Fitting a Small Helical Binder to the MATH Domain of USP7

The target is the MATH domain of ubiquitin carboxyl-terminal hydrolase 7 (USP7) from rat, and the binder is a 63-residue miniprotein.

Target: EATFQFTVERFSRLSESVLSPPCFVRNLPWKIMVMPRFYPDRPHQKSVGFFLQCNAESDSTSWSCHAQAVLKIINYRDDDKSFSRRISHLFFHKENDWGFSNFMAWSEVTDPEKGFIDDDKVTFEVFV

Starting binder: SALAAYIISRLRQLLASGIGSVASRQEARRLYDEAFENFRTFTEEEREEVFRLLAHFPFSSDR

In silico complex, binder last:
Amino acid sequence: EATFQFTVERFSRLSESVLSPPCFVRNLPWKIMVMPRFYPDRPHQKSVGFFLQCNAESDSTSWSCHAQAVLKIINYRDDDKSFSRRISHLFFHKENDWGFSNFMAWSEVTDPEKGFIDDDKVTFEVFV
Amino acid sequence: SALAAYIISRLRQLLASGIGSVASRQEARRLYDEAFENFRTFTEEEREEVFRLLAHFPFSSDR
């Protein structure tokens, strides 16, 4: 098991998916994937998409890894207010990522009074 | 709408029964796709409730 973090800079301006560098656990590369998520015609219903990806750059079809993970957005003011969700998933080439399209409301993460964002940076953590 | 009410009811049932099974994941994905395709026909309250319920379900990033 391992814990790794990824800090997304210029978070308020994020418009596309972003991937962390790999962290190797059980000899497989794992990445944090973060993106804005929208509903059609509902711009105030924006949320943070947060997913764990495994081994997506490999052409192999013979790998698999069943993993339990905790996906967390760090509250830098008070770690007791960090927000986490758990996953359990069989990662393989056809299902190489798993997470939450609506992990947290965008407005909550970007609220400067909530403690998740500082200098337009947000830190994501995975314990896998 | 009748569709929104159905989706909300099913998502509530899935949460109550547990969300770890393959069958529960597959049904949640189907309900998500159906809600997303019909979102414009829902009232504001229906949209908010569907969002609240779906936030509890994990998916692949292609959703």
């Amino acid at each position: 098991e391992a814990t790794f973090q990824f800090t997304v800079e210029r978070f308020s301006r994020l418009s596309e998916s972003v991937l962390s560098p790999p962290c190797f656990v059980r000899n497989l590369p794992w990445k944090i994937m973060v993106m804005p998520r929208f509903y059609p015609d509902r711009p105030h219903q924006k949320s943070v998409g947060f997913f764990l990806q495994c081994n997506a750059e490999s052409d192999s079809t013979s790998w698999s890894c069943h993993a339990q993970a905790v996906l967390k957005i760090i509250n830098y003011r008070d770690d007791d207010k960090s927000f986490s969700r758990r996953i359990s998933h069989l990662f393989f080439h056809k299902e190489n990522d798993w997470g939450f399209s609506n992990f947290m409301a965008w407005s909550e993460v970007t609220d400067p009074e909530k403690g998740f964002i500082d200098d337009d940076k947000v830190t994501f953590e995975v314990f896998v | 709408s009748a569709l929104a009410a159905y989706i909300i009811s099913r998502l509530r049932q899935l949460l109550a029964s547990g969300i770890g099974s393959v069958a529960s994941r597959q049904e949640a994905r189907r309900l998500y796709d159906e809600a997303f395709e019909n979102f414009r026909t829902f009232t504001e309250e229906e949209r908010e409730e569907v969002f609240r319920l779906l936030a509890h379900f994990p998916f692949s990033s292609d959703r």

Every structure and every verdict below is a model's computed view of the interface, not a laboratory measurement.

What happens if the binder's Arg25, on helix 2, becomes lysine, the mutation R25K? Predicted affinity is higher, so this candidate becomes the parent, the design that later ones are built on and compared with. Arg25 hydrogen-bonds to the target's His89 and packs against its Trp98. Lys25 keeps the packing on Trp98, but its side chain now hydrogen-bonds to the backbone of the target's Ser88. Both residues are long and positively charged, and one hydrogen bond simply replaces another, so the contacts don't really explain the gain.

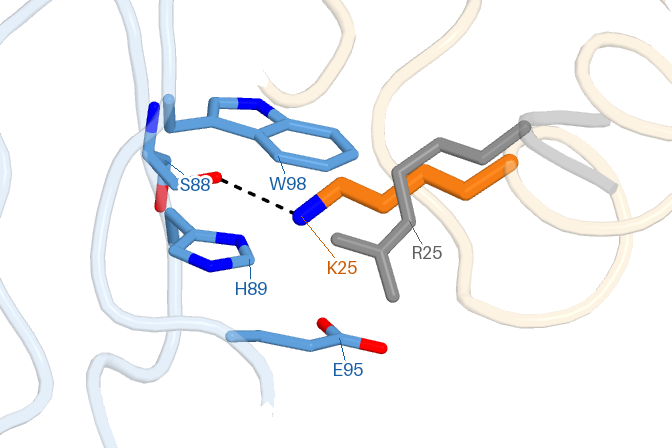
R25K, with the old side chain in gray, the new one in orange and the target's Ser88, His89, Glu95 and Trp98 in blue. In every panel, a dashed line is a polar contact in that particular model; a bond that most other predictions lack is treated as absent in the text.

Can two phenylalanines facing the target give way to polar groups? The candidate carries F36Y on helix 2 and F51D on helix 3. It is expected to be a stronger binder than the parent, and both mutations are carried forward. Phe36 packs only on the target's Pro40; Tyr36 packs on Pro40 and Lys46 and hydrogen-bonds to Lys46 and Asn102. Phe51 packs on the target's Tyr39, Pro40 and Arg42, while Asp51 keeps Tyr39 and adds a hydrogen bond to it. Nearby, the binder's Tyr32 gains packing and a hydrogen bond at the target's Ser101, although Lys25 loses its bond to Ser88 and Arg29 its salt bridge with Glu95. Polar groups probably suit this mixed surface, but the two changes are not separated.

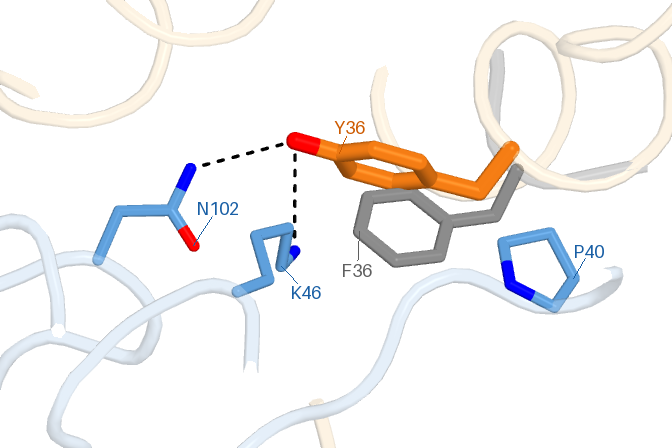
F36Y, with the old binder laid onto the new pose and the target's Pro40, Lys46 and Asn102 drawn.

Does a smaller side chain on helix 2 work alongside a longer one in the C-terminal loop? The mutations are F39L and S61Q. Predicted affinity is much lower, and the parent stays. Phe39 packs on the target's Tyr39, whereas Leu39 packs on Pro40. Ser61 packs on the target's Phe51, and its side chain hydrogen-bonds to Asp97. Gln61 touches Met33, Phe51 and Asp97 and keeps the backbone hydrogen bonds to Arg37 and Asp97, but not the side-chain one. Losing that polar contact may hurt, as may losing Tyr32's contacts with the target's Ser101; the pair leaves the blame shared.

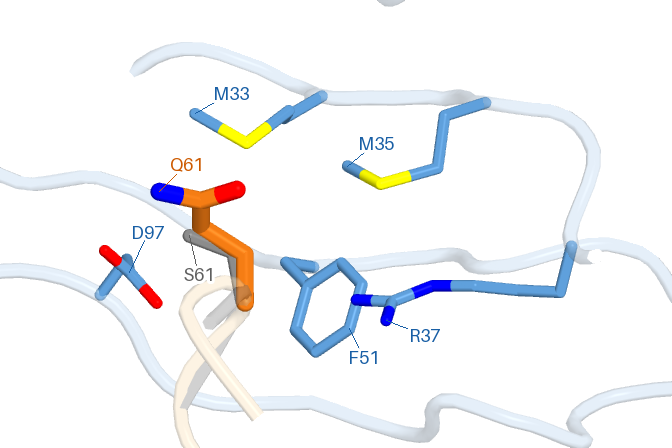
S61Q, with the target's Met33, Met35, Arg37, Phe51 and Asp97 drawn.

What if the loop beside the target's Trp98 is rebuilt with P58V and S60W? This candidate is expected to be a much weaker binder, and the parent is kept. In the parent, Pro58 packs on the target's Trp98 and Phe100, and Ser60 packs on Trp98. In the candidate, the model cannot place Val58 or Trp60 with any confidence, so there are no new contacts to interpret. One possibility is that bulky tryptophan doesn't fit where small serine does, but the valine could equally be at fault.

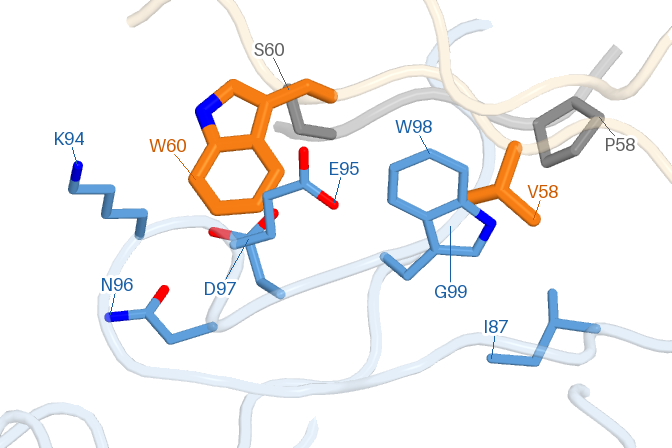
P58V and S60W, with the target's Ile87, Lys94, Glu95, Asn96, Asp97, Trp98 and Gly99 drawn.

Would a hydroxyl on Phe39 help if the last residue changes too? Here F39Y on helix 2 is paired with R63H at the C-terminus. Predicted affinity is lower than the parent's, so neither mutation is kept. Tyr39 of the binder leaves the target's Tyr39 and instead packs on and hydrogen-bonds to Arg42. His63 keeps the backbone hydrogen bond to the target's Arg37 but not the one to Ser101, and Tyr32 loses its own contacts with Ser101. The new polar contact at Arg42 apparently doesn't make up for these losses, though the pair can't show which change matters more.

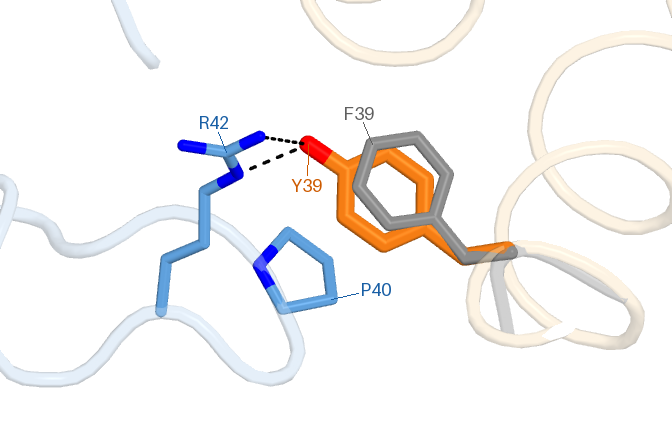
F39Y, with the old binder laid onto the new pose and the target's Pro40 and Arg42 drawn.

How does the end of helix 3 respond to L54N combined with P58Y in the loop that follows? Badly, according to the model: predicted affinity is much lower, and the parent remains. Leu54 merely grazes the target's Asn102, while Pro58 packs on Trp98 and Phe100. Neither Asn54 nor Tyr58 is positioned reliably in the new model, so the contacts can't say why. Proline's rigidity may help hold this loop in shape, an inference that also fits the earlier valine candidate, but each time a second mutation is present.

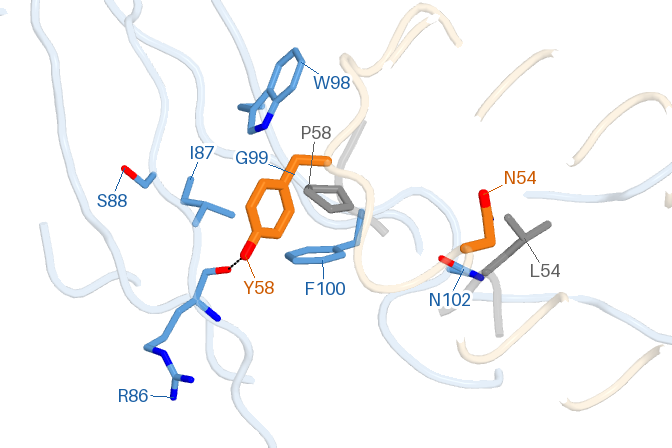
L54N and P58Y, with the target's Arg86, Ile87, Ser88, Trp98, Gly99, Phe100 and Asn102 drawn.

Is a flexible, greasy side chain as good as tyrosine at position 36? The candidate has Y36M on helix 2 and R63Y at the C-terminus. It is expected to be a weaker binder than the parent, which therefore stands. Tyr36 packs on the target's Pro40 and Lys46 and hydrogen-bonds to Lys46 and Asn102; Met36 holds no lasting contact with the target. Tyr63 keeps the backbone bond to Arg37 but loses the one to Ser101. Methionine can't supply tyrosine's hydroxyl, which is a likely part of the problem, with position 63 perhaps adding to it.

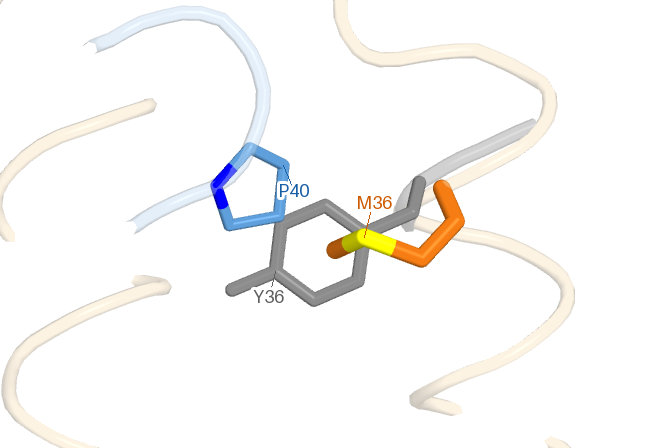
Y36M, with the old binder laid onto the new pose and the target's Pro40 drawn.

Can the loop take a larger aromatic ring at position 59 while helix 1 receives a proline? The mutations are A2P and F59W. Predicted affinity falls far below the parent's, and both are dropped. Residue 2 makes no steady contact with the target either before or after. At position 59, the backbone-to-backbone hydrogen bond with the target's Gly99 survives the change. The visible losses lie elsewhere: Tyr32 lets go of the target's Ser101, and Tyr36 of its hydrogen bond to Lys46. Tryptophan's extra bulk may disturb the fit, but this pair alone can't show it.

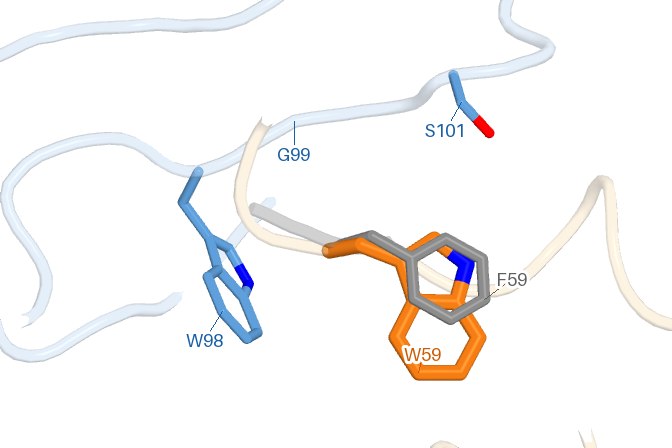
F59W, from the candidate that also carries A2P, with the target's Trp98, Gly99 and Ser101 drawn.

And what does F59W do by itself, with helix 1 left alone? The candidate is again expected to be a much weaker binder, and the parent holds its place. This time the model gives no trustworthy position for Trp59, so the fate of the backbone bond to the target's Gly99 is unclear. With no second mutation present, the drop belongs to the tryptophan. Its larger ring system is probably too big for this spot, which would also fit the previous result without any help from A2P.

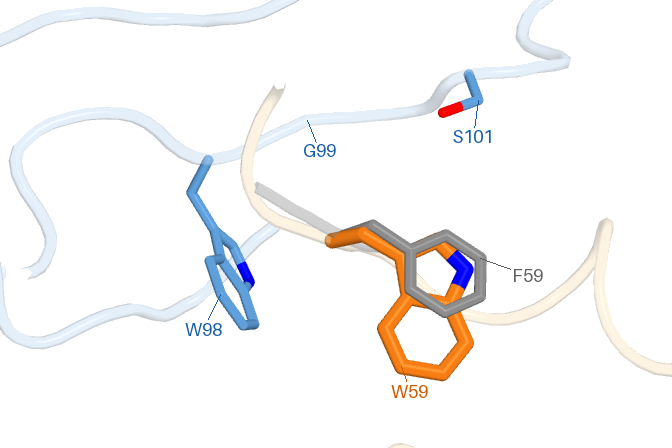
F59W as a single mutation, with the target's Trp98, Gly99 and Ser101 drawn.

Does His56, near the end of helix 3, matter if it only skims the target? The test is H56A alone. Predicted affinity is lower, and the histidine stays. His56 makes only slight contact with the target's Arg85 and Phe100, and Ala56 does much the same. What changes is elsewhere: Lys25 gains hydrogen bonds to Ser88 and His89, while Tyr32 loses its contacts with Ser101 and Tyr36 its hydrogen bond to Lys46. The direct contacts don't explain the result; a small shift of the binder across the surface may.

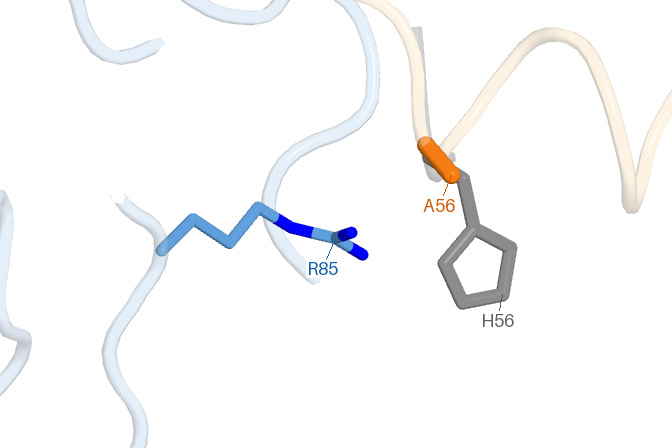
H56A, with the target's Arg85 drawn.

How much rests on Tyr32 of helix 2? In Y32S the ring goes and a small hydroxyl remains. Predicted affinity is lower than the parent's, so the tyrosine is kept. Tyr32 packs on the target's Ser101 and hydrogen-bonds to it, while Ser32 has no steady contact with the target. Tyr36 also loses its hydrogen bonds to the target's Lys46 and Asn102. Serine is likely too short to reach Ser101, and since this is a single mutation, the loss can be traced to it.

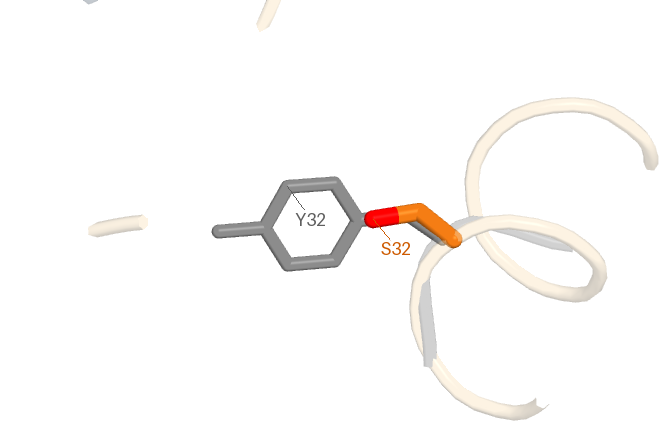
Y32S, with the old binder laid onto the new pose; no target residue lies close enough to be drawn.

What if Arg47 on helix 3, which sits near the target's Arg42 with the same charge, becomes tryptophan? R47W is the only mutation. This candidate is expected to be a much weaker binder, and Arg47 remains. The contacts suggest otherwise at first: Trp47 packs on the target's Tyr39, Arg42 and Gln45 and hydrogen-bonds to Gln45. Yet Tyr32 loses its hydrogen bond to Ser101, and Tyr36 loses its contacts with Lys46. Perhaps the bulky ring wins its own contacts by pushing better ones out of place.

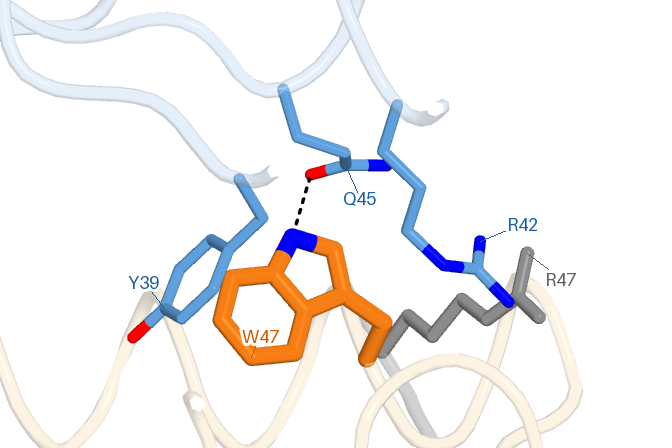
R47W, with the target's Tyr39, Arg42 and Gln45 drawn.

Is the aspartate at position 51 worth having, or would phenylalanine do as well after all? The candidate combines D51F on helix 3 with R29K on helix 2. Predicted affinity is lower, and Asp51 stays in the parent. Asp51 packs on the target's Tyr39 and hydrogen-bonds to it, while Phe51 just brushes Pro40. Residue 29 has no steady contact in either form. Tyr32 again loses the target's Ser101, and Lys25 loses Trp98. The missing polar contact at Tyr39 is a reasonable suspect, though R29K can't be ruled out.

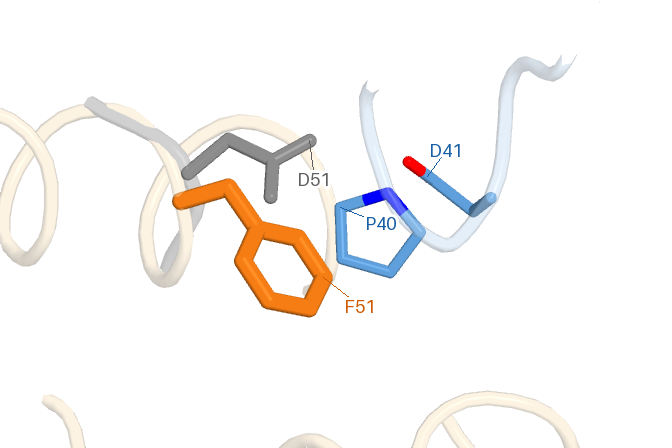
D51F, with the old binder laid onto the new pose and the target's Pro40 and Asp41 drawn.

Can a larger ring at position 56 find more to hold? H56W on helix 3 comes with F57L at the start of the loop. The candidate is expected to be a weaker binder, and the parent is unchanged. Trp56 does pack on the target's Arg85, where His56 makes only slight contact. Leu57 skims Gly99 and Phe100 just as Phe57 does. Meanwhile Tyr32 loses its contacts with Ser101, and Tyr36 its hydrogen bond to Lys46. The tryptophan's size may force this shift, but the leucine can't be cleared from this candidate alone.

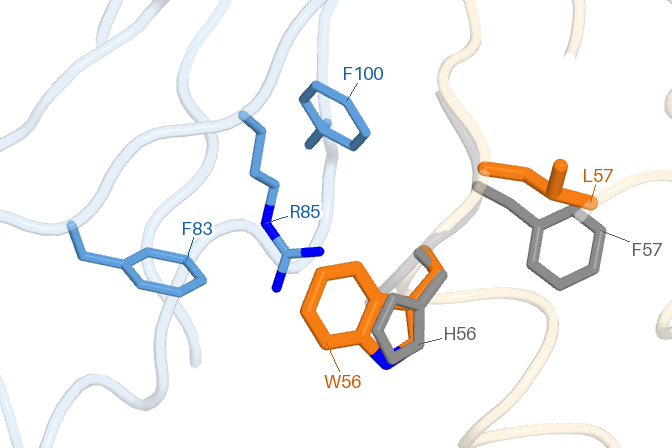
H56W and F57L, with the target's Phe83, Arg85 and Phe100 drawn.

What becomes of the interface when two arginines turn aromatic, as in R40Y on helix 2 with R63F at the C-terminus? Predicted affinity is much lower, and both arginines are retained. Arg40 packs on the target's Asp41, but Tyr40 makes no steady contact. Phe63 keeps the backbone hydrogen bond to Arg37 and loses the one to Ser101, as histidine and tyrosine do at this position. Removing positive charge beside Asp41 may weaken the attraction there, but the two changes can't be told apart.

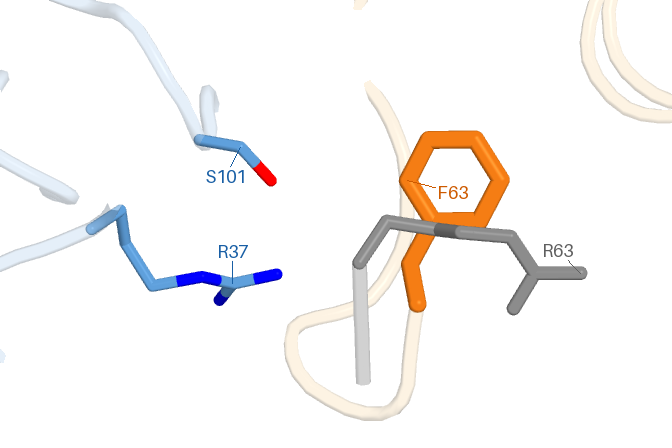
R63F, with the target's Arg37 and Ser101 drawn.

Does arginine belong at position 25 after all, if Phe57 becomes asparagine? The mutations are K25R and F57N. The candidate is expected to be a much weaker binder, so the parent keeps Lys25 and Phe57. Lys25 packs on the target's Trp98, and Phe57 lightly touches Gly99 and Phe100. Neither replacement can be placed reliably, so the contacts offer no explanation. Polar asparagine may be a poor substitute for a greasy side chain, but arginine is also under suspicion here.

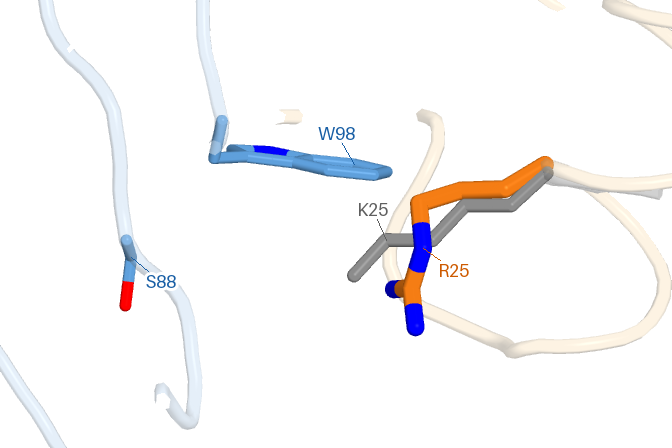
K25R, with the variant laid onto the earlier design's pose and the target's Ser88 and Trp98 drawn.

Will a proline serve in place of Ser61, with Arg40 shortened to lysine? The candidate carries S61P and R40K. Predicted affinity is much lower, and the parent stays. Lys40 still packs on the target's Asp41. Pro61 packs on Met33, Met35, Phe51 and Asp97, yet all of Ser61's hydrogen bonds to Arg37 and Asp97 are gone. Proline has neither a hydroxyl nor a backbone N–H, which probably makes it a poor stand-in, although R40K is not formally excluded.

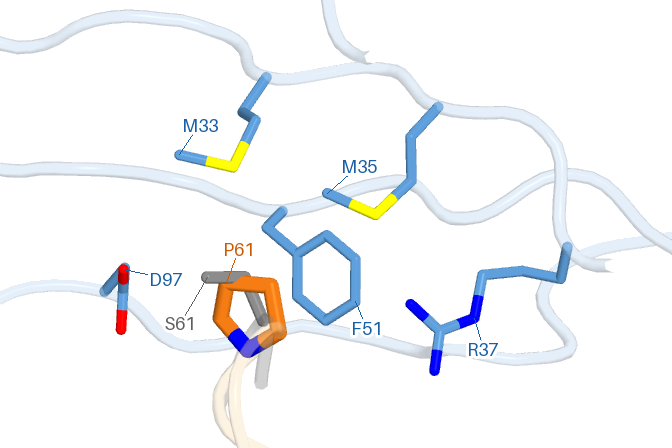
S61P, with the target's Met33, Met35, Arg37, Phe51 and Asp97 drawn.

What if arginine returns to position 25 with leucine, not asparagine, at position 57? The mutations are K25R and F57L. Predicted affinity is higher than the parent's, and both are adopted. Arg25 keeps its packing on the target's Trp98 and gains a salt bridge with Glu95, a pairing of opposite charges that may contribute. Leu57 touches Gly99 and Phe100 as lightly as Phe57 does. Beside Arg25, leucine is favored over asparagine, but how the gain divides between the two mutations remains open.

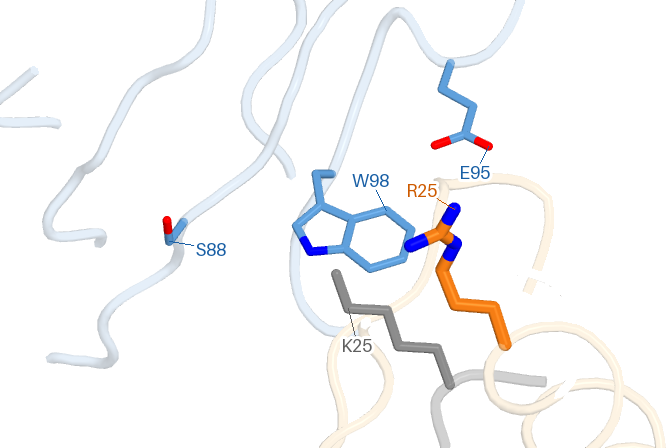
K25R, with the target's Ser88, Glu95 and Trp98 drawn.

That candidate is the best of the series. It differs from the starting binder by F36Y, F51D and F57L, with position 25 back to its original arginine, and it is expected to be a much stronger binder than the start.

Best design: SALAAYIISRLRQLLASGIGSVASRQEARRLYDEAYENFRTFTEEEREEVDRLLAHLPFSSDR

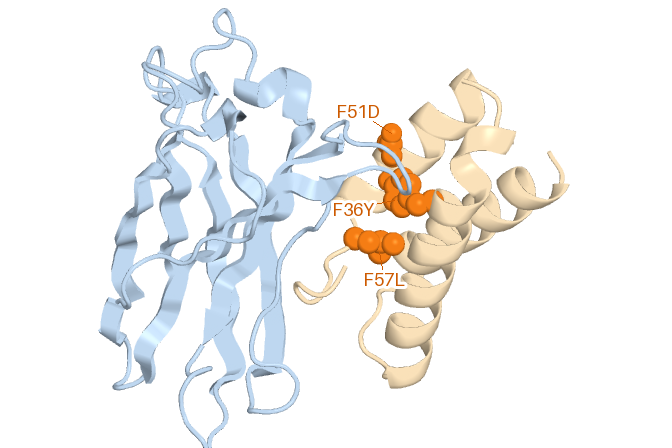
The whole complex, with the target in pale blue, the binder in pale orange and the side chains that differ from the start as orange spheres.

What does this target want from a binder? On helix 2, the predictions favor a long, positive side chain at position 25, near the target's Trp98 and Glu95; lysine and arginine each do well in some company. They favor tyrosine at 32 to reach Ser101, a contact missing from many of the weaker candidates, and tyrosine at 36 for Pro40, Lys46 and Asn102. Phenylalanine at 39 looks better than leucine or tyrosine, though both came with partners. On helix 3, aspartate at 51 suits the target's Tyr39, again with some doubt from paired changes. Position 47 should not become tryptophan, and His56 is best left alone even though it touches little.

The loop is the least forgiving part. The predictions favor keeping Pro58 and Ser60 against Trp98, Phe59 beside Gly99, and Ser61 for its hydrogen bonds to Arg37 and Asp97. Of these, only the case against tryptophan at 59 rests on a single mutation. Arg63 is also worth keeping, since all three replacements come with a lost backbone bond to Ser101 and a lower prediction, each time beside another change. The broader lesson is to avoid bulk in this loop, and to be wary of a mutation that gains contacts of its own while Tyr32 and Tyr36 lose theirs.